Researcher: The target is a DUF1508 domain-containing protein from Schleiferilactobacillus: MTSKKKQNIALSLEDIPDTPNTWRLTSAQGVLGTVSQEGDYYLARTGSTLVGGKYKNADDAVEALIAEYNLHHHNA

The starting design is a 70-residue minibinder: SEIERVMEEELEEFLRDQGLSRNDVIIRYRDSDPPPPYLPGTTRAQYIIFRRVPVGGRRPINVITVELPN

Here is the predicted structure of the unmutated complex.
Amino acid sequence: MTSKKKQNIALSLEDIPDTPNTWRLTSAQGVLGTVSQEGDYYLARTGSTLVGGKYKNADDAVEALIAEYNLHHHNA
Amino acid sequence: SEIERVMEEELEEFLRDQGLSRNDVIIRYRDSDPPPPYLPGTTRAQYIIFRRVPVGGRRPINVITVELPN
Repeated sequence: MTSKKKQNIALSLEDIPDTPNTWRLTSAQGVLGTVSQEGDYYLARTGSTLVGGKYKNADDAVEALIAEYNLHHHNA
Repeated sequence: SEIERVMEEELEEFLRDQGLSRNDVIIRYRDSDPPPPYLPGTTRAQYIIFRRVPVGGRRPINVITVELPN
């Protein structure tokens, strides 16, 4: 019988050594991407690919990375 | 709805386990995840949980995902 599926995944926004103004968003399942600050705005990237546009804060960039991850990942 | 109820139960459990209150976090809700790839019989939703930090920011700490059969 198909049953409910519930998942809790810890997240962390981590500094990258020797890389100022850039942070790596990681989860228990792997790296989701990076957030970088460019003056007054933030950018989100998966690998080298920009996700969306300019964000006004890091939280919006993080949300964009999670949304992008959802688009490319589904239940096994 | 059932998915909203289950999401709230999971959130309350997480906050209790972490010793956090609703005032310590910001919740962003997402539903209608990526188009169902080939599994039209389920509904999915997520809470993205950010903890407020004293220096005026917020840090992501958890994602709660619930998937229920339709």

How does it sit?

Modeller: All structures and outcomes here are computed by a model, not measured. The binder's third strand pairs, backbone to backbone, with target Lys5, Gln7, Ile9 and Leu11. Binder Ile48 and Phe50 rest against a target helix, while binder Arg28 and Arg30 form salt bridges with its acidic residues.

Researcher: The first candidate is D33H+R58Y+E67D. In the binder's loops, Asp33 hydrogen-bonds to target Asn70 and Arg58 salt-bridges target Asp59; in its third strand, Glu67 pairs with target Lys5. What happens?

Modeller: Predicted affinity falls sharply, leaving no reliable pose. Lost polar contacts may contribute, as may aspartate's poor fit in strands.

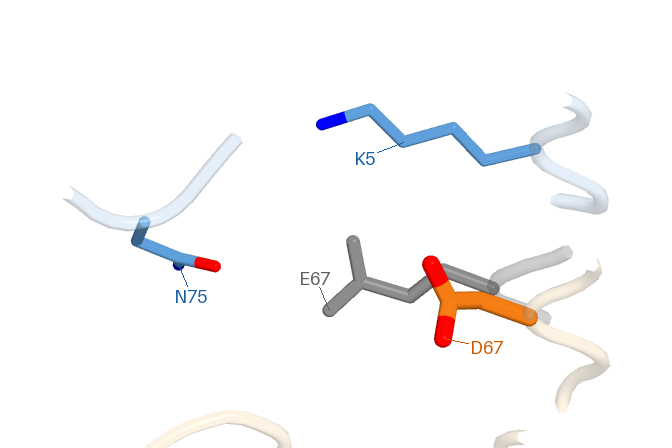
E67D, with the old side chain gray, the new one orange, and target Lys5 and Asn75 blue. These views use one predicted model apiece and draw its polar contacts as dashes; some don't hold up in repeat predictions, and the text doesn't count them.

Researcher: And V6L+R30I+P60L? The binder's helical Val6 grazes target Lys4, its Arg30 salt-bridges target Glu63, and its third-strand Pro60 nestles against target Leu11, Leu13 and Val62.

Modeller: This is predicted to bind far worse, with no dependable placement. Removing the charge pair or disturbing the proline's fit could explain it.

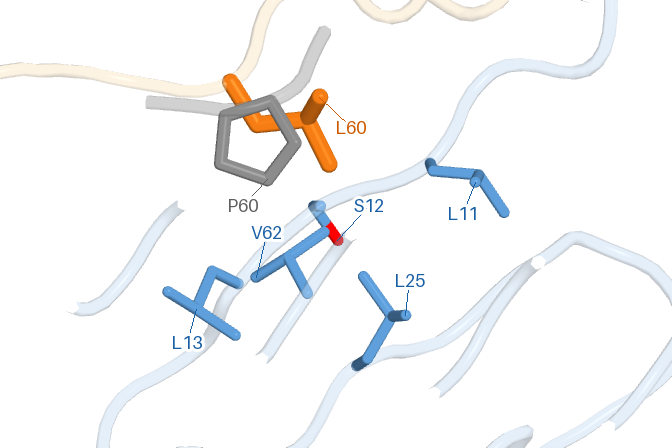
P60L with target Leu11, Leu13 and Val62.

Researcher: S32R+L39R+P60L replaces that proline again, plus two binder loop residues without lasting target contacts.

Modeller: The modelled interaction gets much weaker and the pose is uncertain. The shared P60L may fit this parent poorly, though it is never isolated.

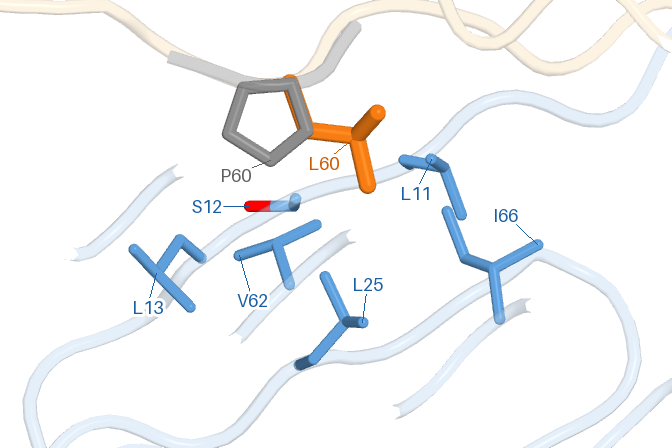
P60L laid onto the parent's pose, with target Leu11, Leu13 and Val62.

Researcher: What about I64T+T65L, in the third strand? Binder Ile64 brushes target Gln7 and Asn8, and binder Thr65 pairs with the Gln7 backbone.

Modeller: Predicted affinity decreases greatly, and no clear pose emerges. Either replacement could still make backbone bonds, so the contacts don't explain it.

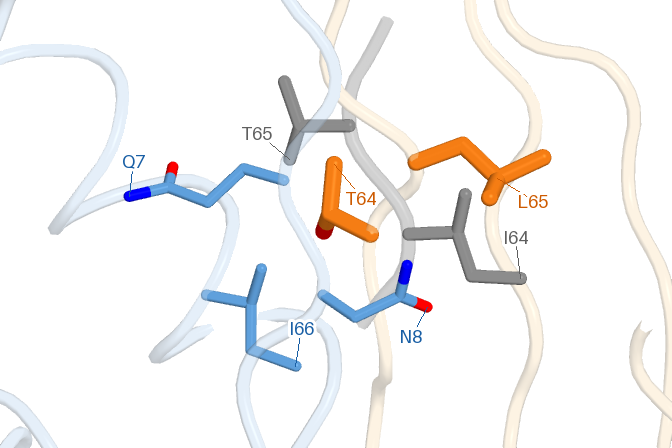
I64T+T65L laid onto the parent's pose, with target Gln7, Asn8 and Ile66.

Researcher: V6L+Y47F changes the binder valine beside target Lys4 and a second-strand tyrosine with no regular target contact.

Modeller: The pair is predicted to be very damaging, without a trustworthy pose. Even these conservative edits might disturb the binder's own packing.

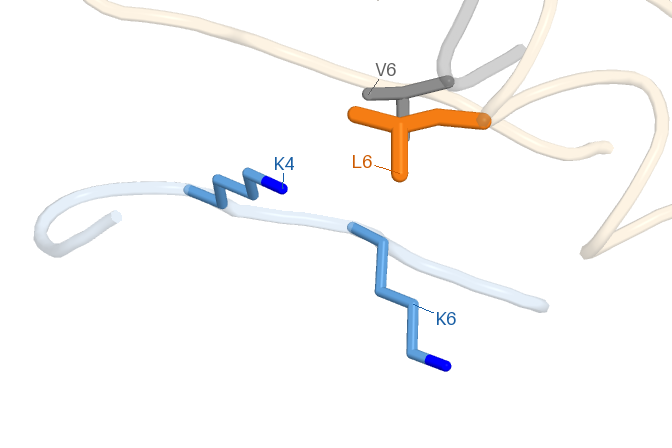
V6L with target Lys4 and Lys6.

Researcher: How about E10Y+R58P+L68V? The binder's helical Glu10 salt-bridges target Lys6, its Arg58 does likewise with target Asp59, and its Leu68 leans on target Lys4.

Modeller: Predicted affinity falls. Binder Tyr10 and Val68 keep the lysine contacts, but both salt bridges vanish. New ones from binder Glu9 and Glu13 to those lysines apparently don't compensate.

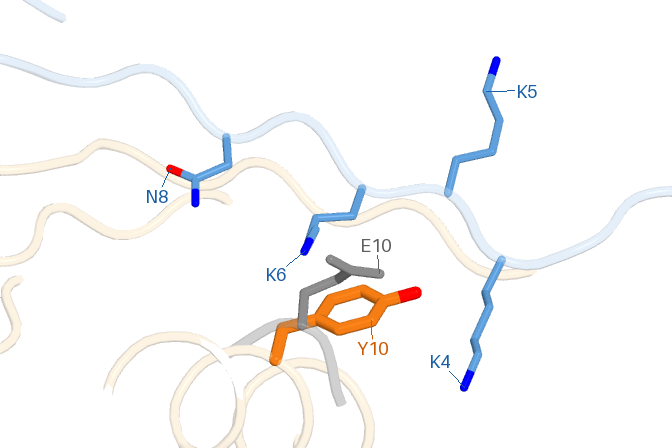
E10Y with target Lys4 and Lys6.

Researcher: And V6Q+V66E? Binder Val6 grazes target Lys4, and its third-strand Val66 skims target Lys5 and Lys6.

Modeller: It is predicted to bind much worse and cannot be placed reliably. Nearby lysines might welcome glutamate, but perhaps the valines support the binder's fold.

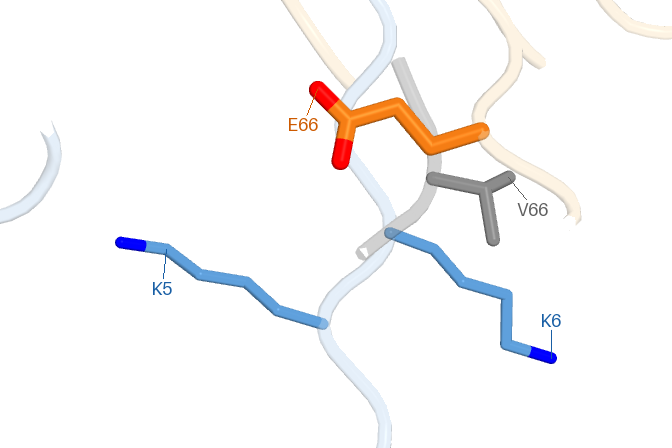
V66E laid onto the parent's pose, with target Lys5 and Lys6.

Researcher: D33Q+P37M alters a binder loop, where Asp33 hydrogen-bonds to target Asn70 and Pro37 lies against target His74.

Modeller: This is predicted to be tolerated, with little change, so the parent stays. Binder Met37 keeps the histidine contact, while its Gln33 loses the hydrogen bond, suggesting that bond is dispensable.

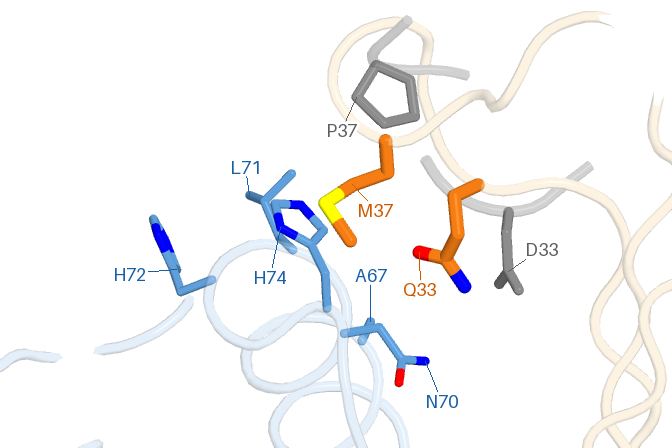
D33Q+P37M with target Asn70 and His74, the old binder laid onto the new pose.

Researcher: N62D+T65V+L68R is all in the third strand. Binder Asn62 lightly touches target Asn8 through Leu11, its Thr65 pairs with target Gln7, and its Leu68 meets target Lys4.

Modeller: Predicted affinity falls steeply, with no settled pose. Arginine may repel the lysine, and aspartate may destabilize the strand.

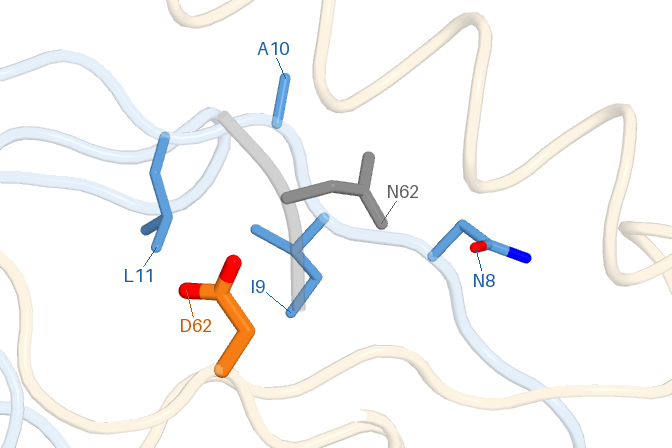
N62D laid onto the parent's pose, with target Asn8 through Leu11.

Researcher: What of R28K+E67I? The binder's first-strand Arg28 salt-bridges target Asp60 and Glu63, and its Glu67 pairs with target Lys5.

Modeller: The modelled interaction gets weaker. Binder Ile67 preserves the backbone bond, but the new lysine reaches only target Glu63. Arginine's broader charged group may span the two acids better.

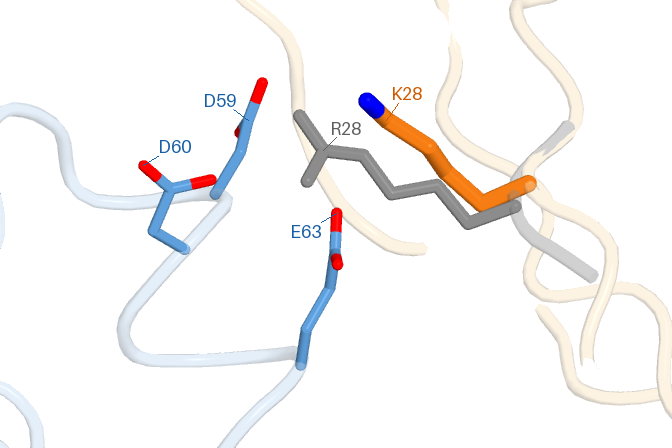
R28K with target Asp59, Asp60 and Glu63.

Researcher: And Q46E+R58M? The binder's second-strand Gln46 hydrogen-bonds to target Asn70, and its Arg58 salt-bridges target Asp59.

Modeller: Predicted affinity decreases. The glutamate only brushes target Ile66 and Asn70, and methionine touches target Asp59 without a charge pair. A more negative binder probably suits this acidic helix less well.

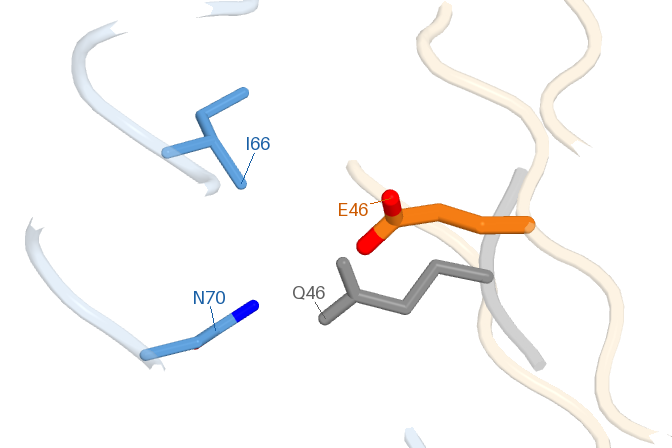
Q46E with target Ile66 and Asn70.

Researcher: Consider V63E+I64M. Binder Val63 pairs with target Ile9 and sits against target Leu11 and Ile66; binder Ile64 brushes target Gln7 and Asn8.

Modeller: That is predicted to be damaging. The glutamate keeps the strand pairing and hydrogen-bonds to target Asn70, while methionine meets target Asn8. However, the packing with target Leu11 goes, binder Gln46 loses its hydrogen bond, and binder Phe50 leaves target Val62. Charge likely suits this nonpolar patch poorly.

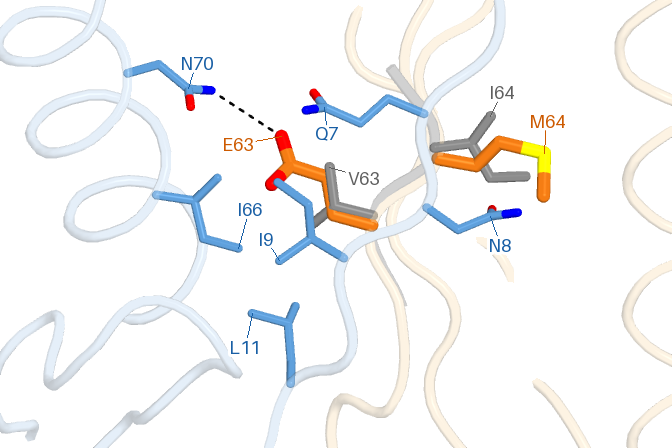
V63E+I64M with target Asn8, Leu11, Ile66 and Asn70.

Researcher: How does E2D+N62F fare? The binder's helical Glu2 grazes target Lys4, and its Asn62 skims target Asn8 through Leu11.

Modeller: Predicted affinity rises, and this becomes the parent. Binder Asp2 makes no lasting contact, while its Phe62 covers target Ala10. The pose shifts: binder Gly57 and Arg59 gain backbone bonds to target Asp15 and Leu13, and binder Glu10 adds a salt bridge to target Lys4. Binder Arg58 loses its salt bridge, and binder Pro60 its packing against the leucines. Phenylalanine may favor longer strand pairing, though the edits aren't separated.

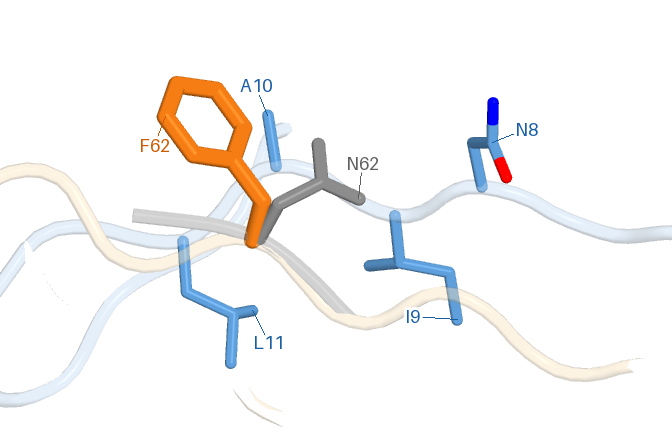
N62F with target Asn8, Ile9, Ala10 and Leu11.

Researcher: On that parent, what about P37H+L39S+P60L? Binder Pro37 now grazes target Asn70 and His73, its Leu39 has no regular partner, and its Pro60 just brushes target Leu11.

Modeller: The modelled interaction gets stronger, and all three edits carry forward. Binder His37 and Ser39 make no lasting contacts, and its Leu60 skims target Leu11 and Ser12. Binder Arg58 gains contact with target Ser12, while binder Gly57 loses its backbone bond. The earlier shift may have made room for leucine, but the contacts don't clearly explain the gain.

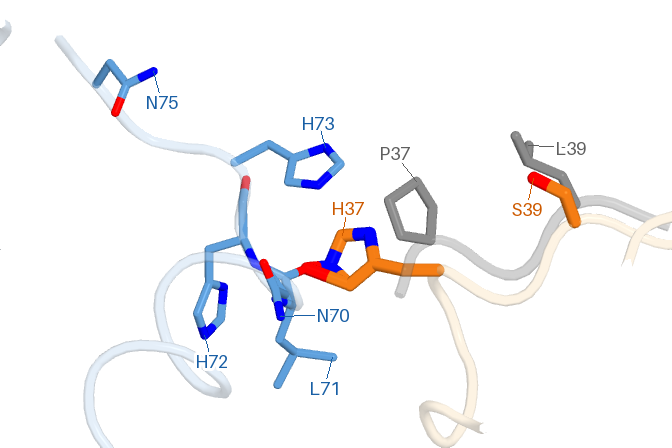
P37H+L39S with target Asn70, Leu71 and His73.

Researcher: And E10G+Y29R? Binder Glu10 salt-bridges target Lys4 and Lys6; the binder's first-strand Tyr29 has no persistent target contact.

Modeller: It is predicted to bind worse. Glycine hardly reaches target Lys6, the arginine finds no partner, and binder Val66 leaves target Lys4. The lost salt bridges probably matter, and glycine may loosen the helix.

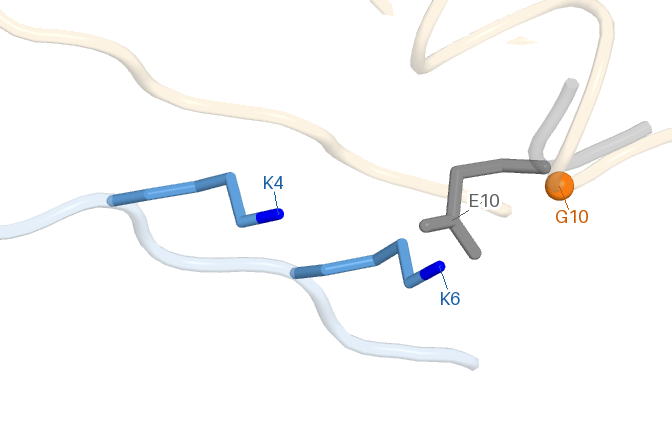
E10G with target Lys4 and Lys6.

Researcher: E10G+Y29R+D31R makes the same edits and also replaces binder Asp31, a loop residue without a regular target partner.

Modeller: Predicted affinity falls relative to the parent. None of the new residues holds a target contact, and binder Val66 again leaves target Lys4. Losing the glutamate remains a plausible cause.

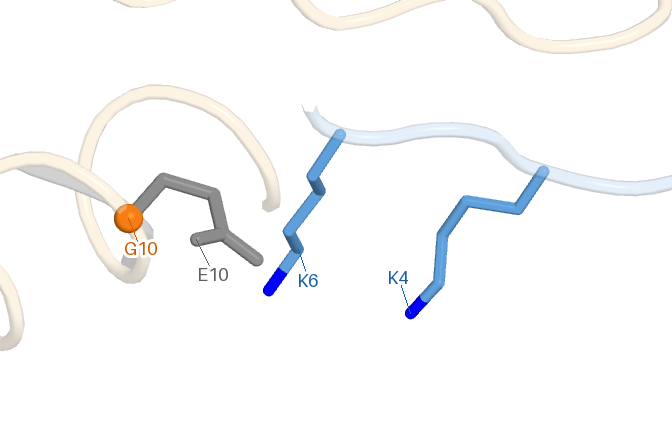
E10G in this candidate, with target Lys4 and Lys6.

Researcher: Which design is best overall?

Modeller: The one carrying E2D+P37H+L39S+P60L+N62F, predicted to bind far better than the start, with a confidently modelled interface: SDIERVMEEELEEFLRDQGLSRNDVIIRYRDSDPPPHYSPGTTRAQYIIFRRVPVGGRRLIFVITVELPN

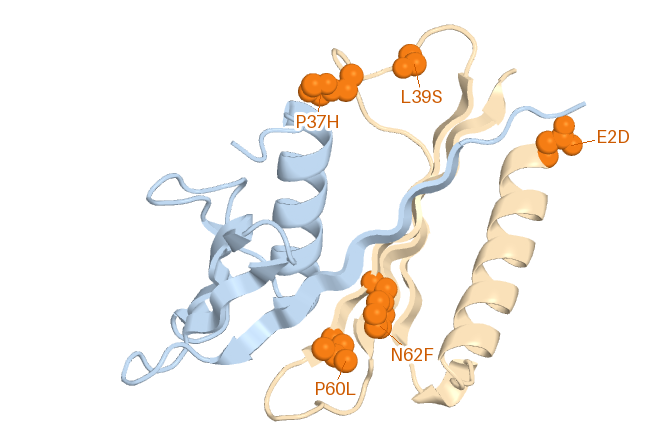
The final complex, with the target pale blue, the binder pale orange and side chains differing from the start as orange spheres.

Researcher: What does this target want from a binder?

Modeller: The predictions favor a strand that pairs with target Lys5 through Leu13, using the backbones of binder positions 59, 61, 63, 65 and 67. They favor an aromatic at binder position 62 over target Ala10, and nonpolar binder Ile48, Phe50, Ile61 and Val63 against the patch of target Leu11, Val62 and Ile66.

Around that, they favor complementary polar groups: binder Glu10 for target Lys4 and Lys6, binder Gln46 for target Asn70, binder arginines 28, 30 and 59 for the acidic helix, and binder Arg58 for target Glu14.

They disfavor removing those charge pairs, putting acids at binder positions 62, 63 or 66, and replacing binder Val6 or Thr65. Because the edits come in groups, each preference is an inference, and P60L suggests that an edit's value can depend on its parent.